# Side-chain changes in a nanobody designed against ribosome-binding factor A

The target was ribosome-binding factor A from Rikenellaceae.

Target sequence: METTRQQKIAKQIQRDMAEIFQKEGAEIVRGVLVTVTAVRVSPDFSYAKIYVSVFPFEQNAAVMATLEQHNWFLRRALGQRIRNQLKTVPEIQFFLDDSLEYIEQIDRAMHREE

Starting nanobody, numbered sequentially rather than by an antibody scheme: EVQLVESGGGLVQPGGSLRLSCAASGFTFSRSNMGWFRQAPGQEREFVAIISSSGRFTDYSDSARGRFTISRDNAKNTVYLQMNSLKPEDTGVYFCAASGYFMTSSERYYEYWGQGTQVTVSS

A model of the two together, with the target as the first chain:
Amino acid sequence: METTRQQKIAKQIQRDMAEIFQKEGAEIVRGVLVTVTAVRVSPDFSYAKIYVSVFPFEQNAAVMATLEQHNWFLRRALGQRIRNQLKTVPEIQFFLDDSLEYIEQIDRAMHREE
Amino acid sequence: EVQLVESGGGLVQPGGSLRLSCAASGFTFSRSNMGWFRQAPGQEREFVAIISSSGRFTDYSDSARGRFTISRDNAKNTVYLQMNSLKPEDTGVYFCAASGYFMTSSERYYEYWGQGTQVTVSS
């Protein structure tokens, strides 16, 4: 169960990462939509798990690999935005959230007979 | 040749515990993210847990969170799943799987799979 402070910091990181992708991530996420769907932080705030969805869905593997390659840059950008709220910048790990892709695949399967 | 061999399954009463092991060979284990999936009869295989190559990051399905713990020993090329407070709903075949490039609960991105080990939770 997350504390109120964990929830507040997670929401702040979610907003900050969305801004980073929009303003500083052009070369990393060029031509795709990356949405931060959830963030979970550890109780000691030493790490954050950042769940993302990617559109178009065919780009999932390529985009996720690119996010991992640029982890240091993305963490640094996050640190510049949250330094007044946390003593140390959490380590970050990106996780693919493909729940929307799964829903669309079900829709396609239901309509392929057409 | 890549091999993932699960062990530690069995019959256990509700509330009991089991520790699953998965011995890996034939690939660079220390560079792979490892996951556990399970499949009950008549159901699709579902995600249970994942651990990053370094062991630093983990994630769990909602049903596993708080009861199961994934861990790894890179010196032994082995990944583990400690399952506590087992319920009849946990019954199924448990599979160890390797994913190479990013953390995901989606089975489509796991390249290597074991044969599975049966876990049965029954009174």

All structures and binding effects described here were predicted by computation, and none was measured.

## Mutant 1: F102Y

The F102Y change in CDR3 gave a much poorer predicted binder than the starting design. Phe102 had rested against the target's Ala61, Met64 and Leu96, a nonpolar patch where a helix meets a strand. With tyrosine, the nanobody could not be placed reliably, perhaps because the added hydroxyl was costly to bury there. The starting sequence remained the working design.

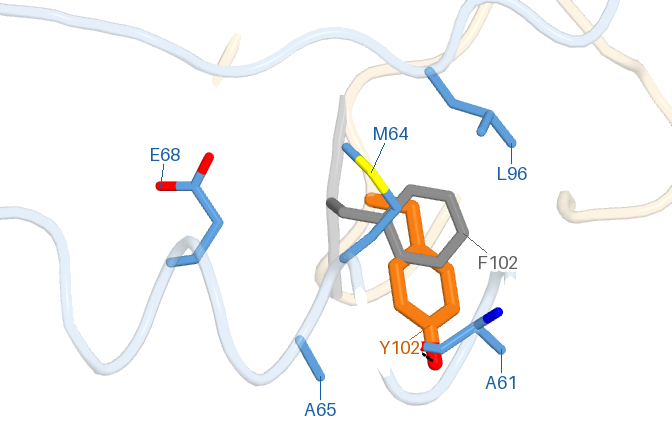
F102Y near target Ala61, Met64 and Leu96, with the old side chain in gray, the new one in orange and target residues in blue. The close-ups each come from a single predicted structure, whose polar contacts are dashed; a bond that most other predictions lack is treated as absent in the text.

## Mutant 2: F57N

With F57N in CDR2, the nanobody was a far poorer predicted binder. The ring of Phe57 had lain against target Tyr47 and Gln93, and the mutant had no dependable pose. A small, polar asparagine probably could not cover these strand residues as a broad aromatic face did.

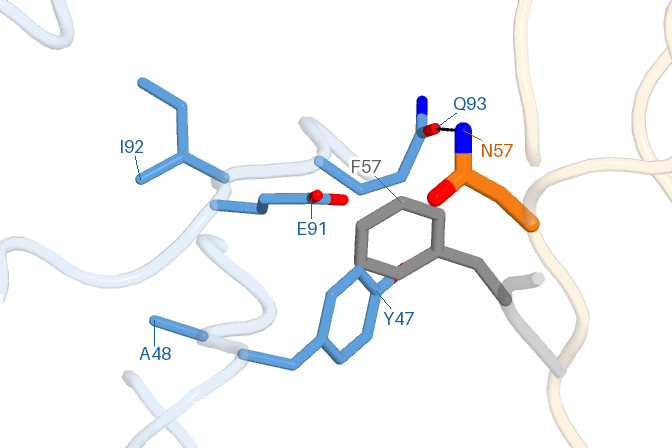
F57N beside target Tyr47, Glu91, Ile92 and Gln93.

## Mutant 3: R56Y+M103H

Pairing R56Y in CDR2 with M103H in CDR3 produced a much poorer predicted binder, whose position on the target was uncertain. Arg56 had formed a salt bridge with target Glu91. Met103 had leaned on target Gln93 and Phe95 while its backbone hydrogen-bonded to that of Leu96. The lost charge, the replacement of a flexible nonpolar chain by a polar ring, or both could have been responsible.

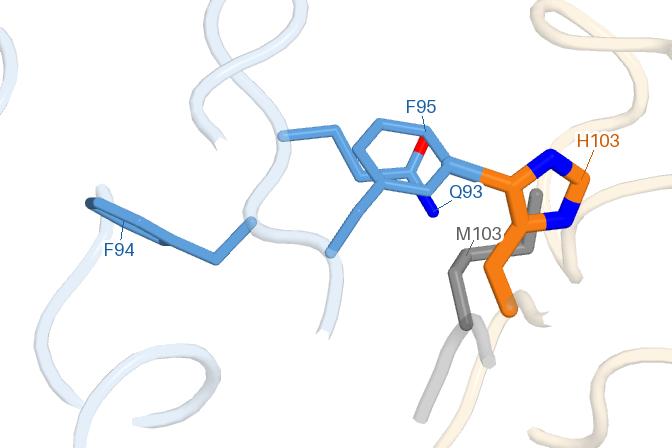
M103H with target Gln93, Phe94 and Phe95.

## Mutant 4: R56K

R56K alone left predicted binding about the same. Lysine still touched target Glu91, although it lacked the salt bridge made by arginine, which suggested that this ion pair contributed little. The change was not adopted here.

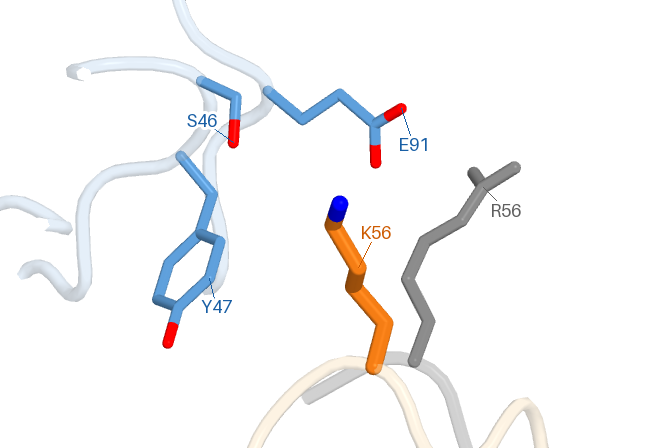
R56K near target Ser46, Tyr47 and Glu91.

## Mutant 5: M103E+Y109L

The CDR3 double mutant M103E+Y109L was a far poorer predicted binder and yielded no trustworthy complex. Glutamate put a charge where Met103 had met target Phe95. Leucine removed the ring and hydroxyl of Tyr109, which had contacted target Leu96 and hydrogen-bonded to Asn60. Either change was a plausible cause, and this mutant could not separate them.

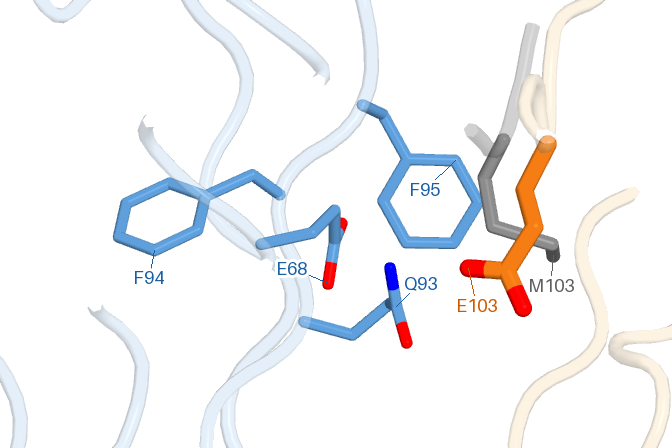
M103E laid onto the working design's pose, with target Gln93, Phe94 and Phe95.

## Mutant 6: R108Y

R108Y in CDR3 made neither a better nor a poorer predicted binder, and it was set aside. The salt bridge from Arg108 to target Glu101 disappeared, and tyrosine found no lasting partner. Elsewhere, the binder's Arg56 and Asp59 lost their packing against target Glu91 and Tyr51, respectively. These contacts therefore seemed dispensable, as salt bridges often are when water competes for both partners.

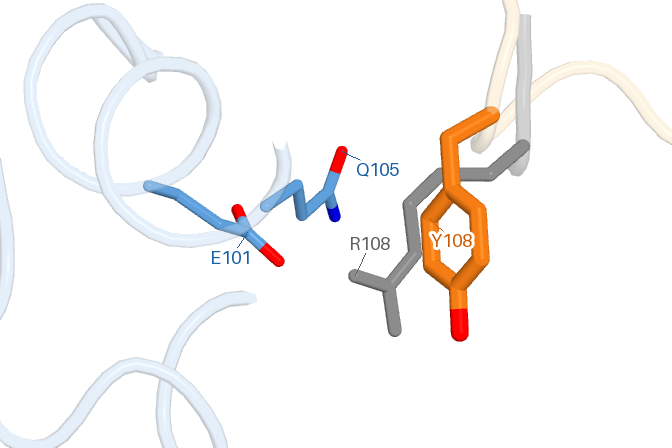
R108Y opposite target Glu101 and Gln105.

## Mutant 7: F57I+F102V

A much poorer predicted binder resulted from F57I+F102V. Smaller, branched side chains replaced the ring on target Tyr47 and Gln93 and the ring on Ala61, Met64 and Leu96, and no clear binding mode remained. Nonpolar character alone was apparently insufficient at one or both sites.

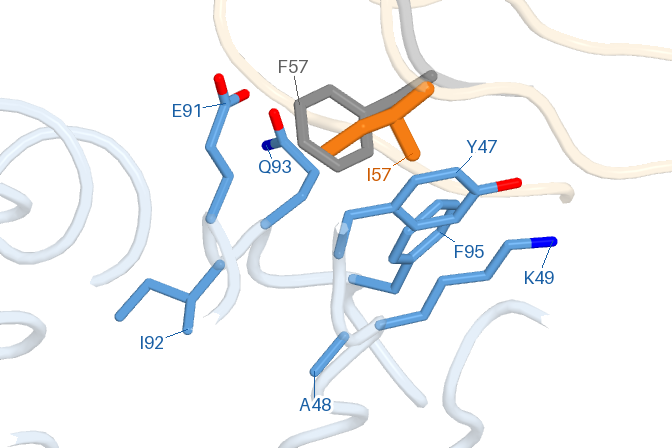
F57I among target Tyr47, Lys49, Gln93 and Phe95.

## Mutant 8: M103W

M103W made the nanobody a poorer predicted binder. The methionine contacts with target Gln93 and Phe95 gave way to an uncertain pose. A rigid indole may have been too bulky beside the backbone hydrogen bond to target Leu96, which required the two chains to lie close together.

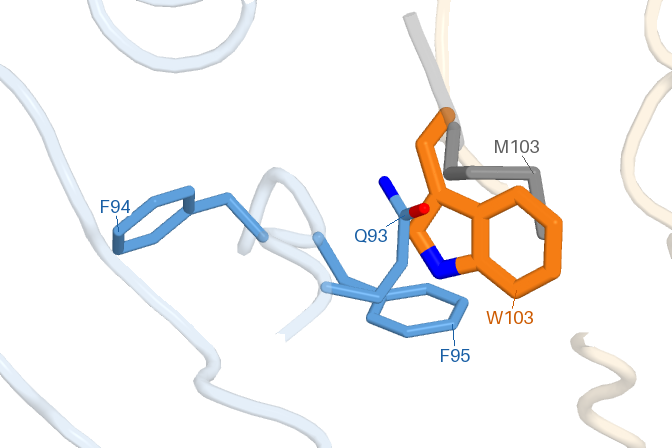
M103W superimposed on the working design's pose, beside target Gln93, Phe94 and Phe95.

## Mutant 9: R56K+S99G

R56K combined with the CDR3 change S99G gave a better predicted binder, which became the working design. Lys56 both touched target Glu91 and formed a salt bridge with it, as arginine had, and the binder's Ile50 gained a contact with target Phe95. Neither serine nor glycine at position 99 engaged the target consistently.

Because R56K alone had been neutral, the gain appeared to depend on S99G, by itself or together with the lysine. Glycine permits backbone angles that other residues resist, and it may have let the loops settle more favorably.

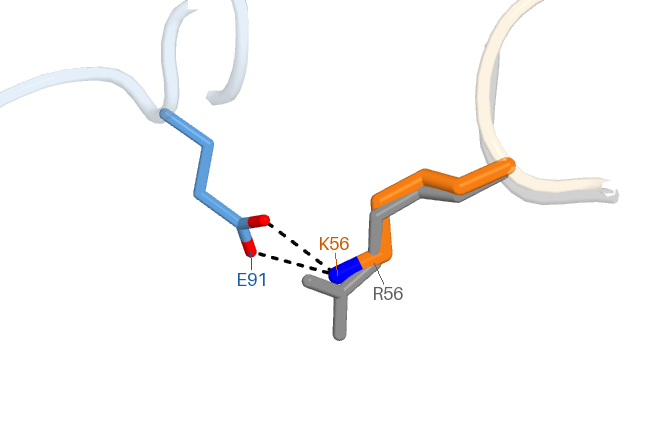
R56K next to target Glu91.

## Mutant 10: M103L

Compared with the new working design, M103L was a poorer predicted binder. Leucine preserved the contacts with target Gln93 and Phe95 and the backbone hydrogen bond to Leu96, so the local contacts did not explain the decline. Farther away, the binder's Lys56 lost its packing against target Glu91, a possible sign that the branched side chain had shifted the fit.

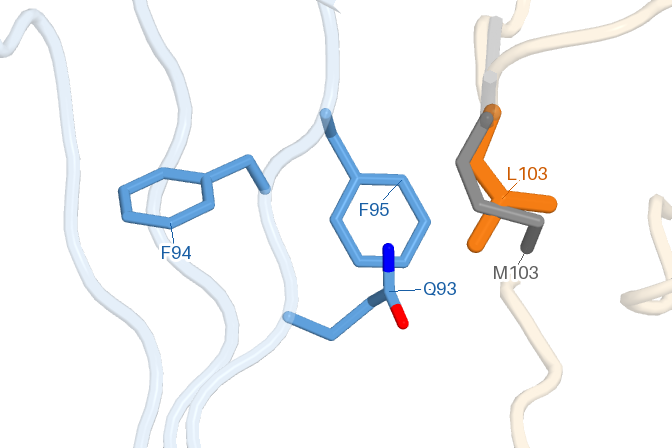
M103L alongside target Gln93, Phe94 and Phe95.

## Mutant 11: I50F

Introducing I50F in CDR2 led to a far poorer predicted binder with no well-defined placement. Ile50 had touched target Phe95, as had the binder's Asp59 and Met103. A phenyl ring probably overfilled this shared space, whatever aromatic stacking might have offered.

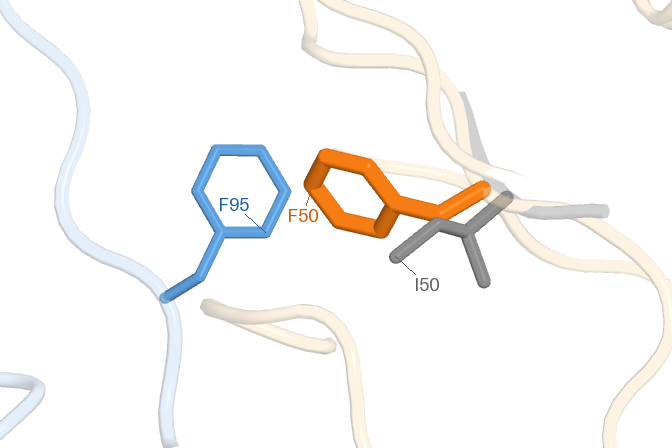
I50F with target Phe95.

## Mutant 12: M103D

The M103D mutant was a much poorer predicted binder, and its complex could not be modelled with confidence. Short, charged aspartate seemed ill suited to replace methionine against target Gln93 and Phe95. The milder losses with leucine and tryptophan suggested that this site needed nonpolar character first and a slender, flexible shape second.

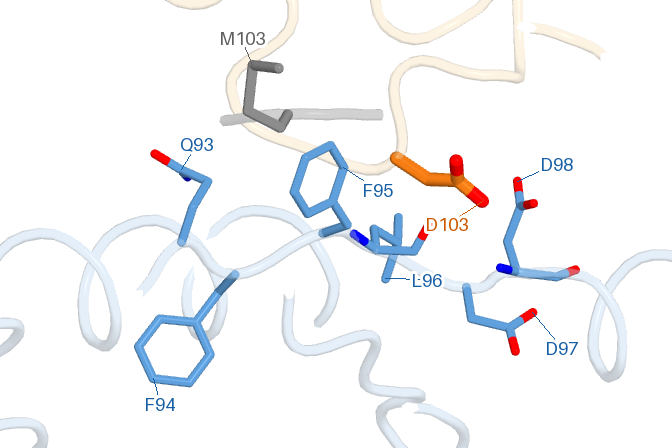
M103D placed on the working design's pose, near target Gln93, Phe95, Leu96 and Asp98.

## Mutant 13: S106N

S106N in CDR3 yielded a better predicted binder and was carried forward with R56K and S99G. Serine and asparagine both hydrogen-bonded to target Asp98, so no new partner accounted for the gain. The longer amide may have reached the carboxylate at a better distance or angle.

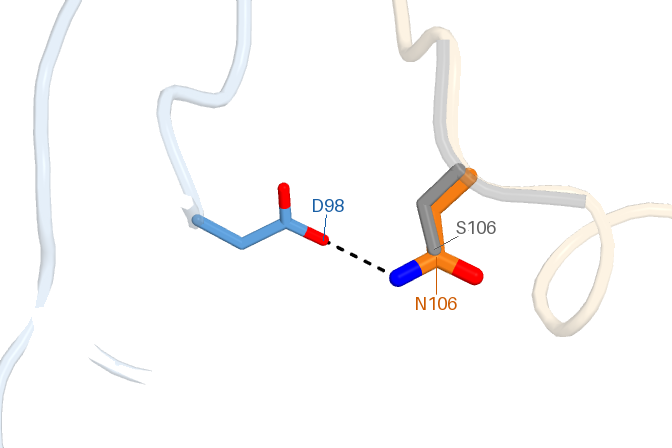
S106N beside target Asp98.

## Mutant 14: F102H

With F102H, the working design became a far poorer predicted binder that lacked a reliable pose. Histidine kept a flat ring but brought polar nitrogens to the position facing target Ala61, Met64 and Leu96. As with tyrosine, the likely difficulty was polarity against a nonpolar patch, and Phe102 was retained.

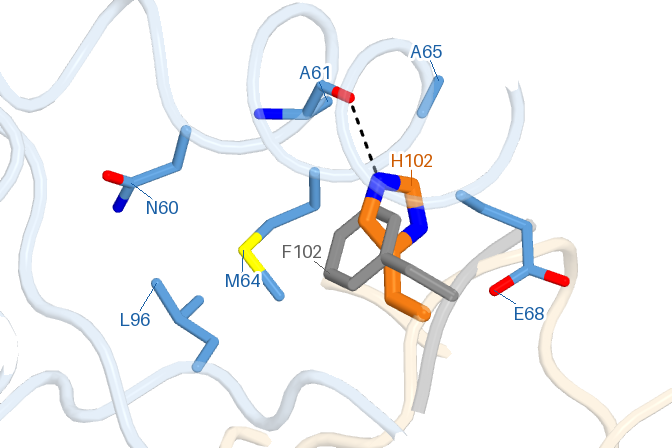
F102H amid target Asn60, Ala61, Met64 and Leu96.

## Mutant 15: Y109H

Y109H produced a much poorer predicted binder, with no settled orientation on the target. Tyr109 had both hydrogen-bonded to target Asn60 and rested on Leu96. Histidine can also form hydrogen bonds, but its shorter, more polar side chain probably could not serve both partners.

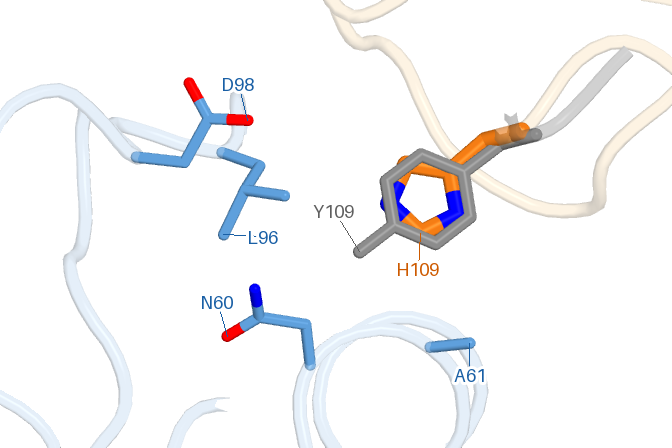
Y109H near target Asn60, Ala61, Leu96 and Asp98.

## Mutant 16: Y109A

The nanobody carrying Y109A was also a far poorer predicted binder and could not be positioned convincingly. A methyl group offered no hydrogen bond to target Asn60 and little surface for Leu96. Together with the histidine result, this implied that the full reach of tyrosine mattered.

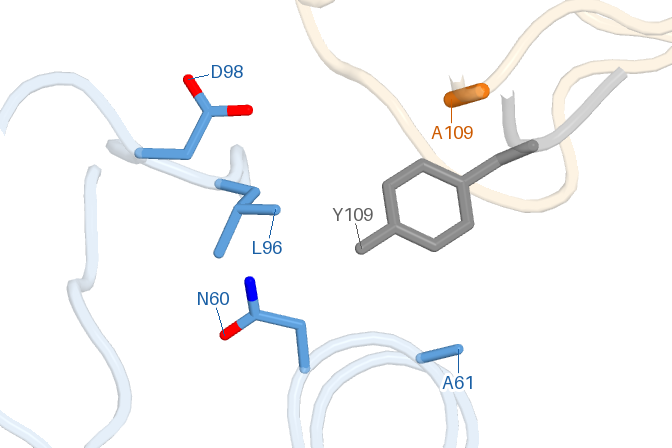
Y109A with target Asn60, Ala61, Leu96 and Asp98.

## Mutant 17: Y101K

A better predicted binder came from Y101K in CDR3, and the change joined the working design. Tyr101 had only grazed target Glu68, and lysine made no persistent contact, so direct interactions left the gain unexplained. Longer-range attraction to acidic target residues was one possibility, and easier solvation of the loop was another.

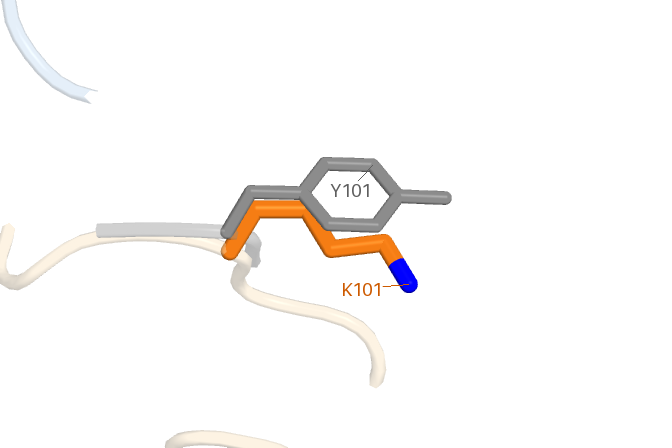
Y101K, with no target residue near enough to be drawn.

## Mutant 18: N106K

N106K gave a much poorer predicted binder. Lysine lay against target Asp98 but neither kept asparagine's hydrogen bond nor formed a salt bridge. A new contact between the binder's Lys56 and target Tyr47 did not compensate. Despite its complementary charge, lysine was probably too long to present its amine where serine and asparagine had met the carboxylate.

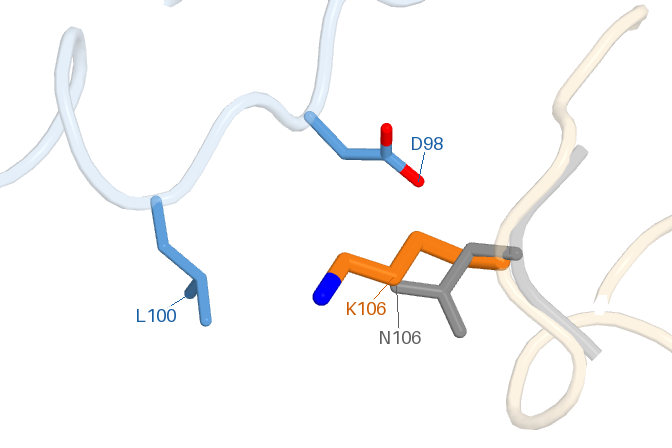
N106K near target Asp98 and Leu100.

## Mutant 19: F102Y

Made in the current working design, F102Y again resulted in a far poorer predicted binder. Phenylalanine had still been seated on target Ala61, Met64 and Leu96, whereas tyrosine left the pose unresolved. The changes accumulated elsewhere had apparently made this patch no more tolerant of a hydroxyl.

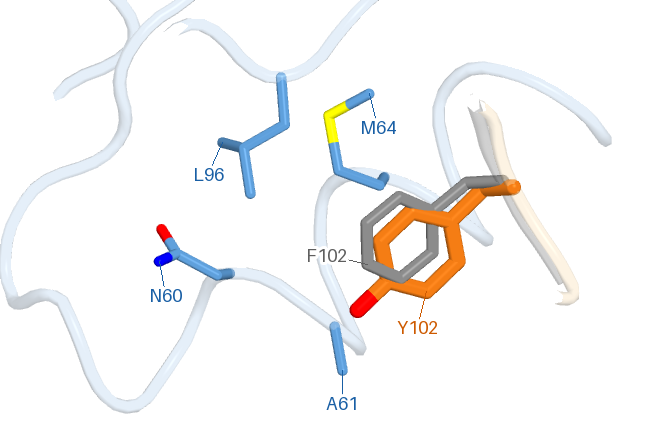
F102Y beside target Asn60, Ala61, Met64 and Leu96.

## The design with R56K+S99G+Y101K+S106N

The best design overall was mutant 17, which carried R56K+S99G+Y101K+S106N. It was a far better predicted binder than the starting nanobody, although confidence in its modelled interface was only moderate.

Final sequence: EVQLVESGGGLVQPGGSLRLSCAASGFTFSRSNMGWFRQAPGQEREFVAIISSSGKFTDYSDSARGRFTISRDNAKNTVYLQMNSLKPEDTGVYFCAAGGKFMTSNERYYEYWGQGTQVTVSS

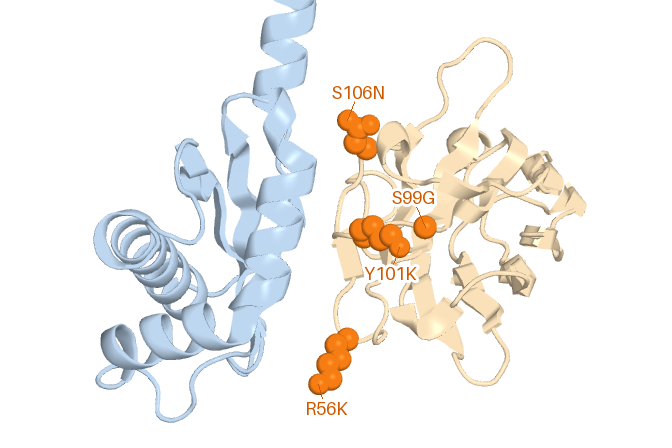
The whole final complex, with the target in pale blue, the binder in pale orange and the side chains that differ from the start as orange spheres.

## What the predictions favored

The predictions favored closely fitted nonpolar side chains on the target's strands and neighboring helix. Single changes pointed most strongly to three aromatic binder residues: Phe102 on target Ala61, Met64 and Leu96; Tyr109 on Asn60 and Leu96; and Phe57, which in the final model covered Tyr47, Glu91, Ile92 and Gln93. Around target Phe95, the preferred residues were a compact isoleucine at binder position 50 and a flexible methionine at 103, whose backbone paired with target Leu96.

Among polar contacts, target Asp98 was best served by a short, neutral hydrogen-bond donor at binder position 106, with asparagine ahead of serine. The salt bridges from binder positions 56 and 108 seemed less important. The binder's Thr58 and Asp59 bonded to target Lys49, and Asp59 also to Tyr51, but neither was varied. Away from direct contact, the predictions favored Lys101 and, alongside Lys56, Gly99.

They disfavored polar rings at binder position 102, a small polar residue at 57, shorter side chains at 109, an aromatic ring at 50, lysine at 106, and negative charge, branching or bulk at 103. The predicted gains all came with the nonpolar contact residues left intact and the positions around them adjusted.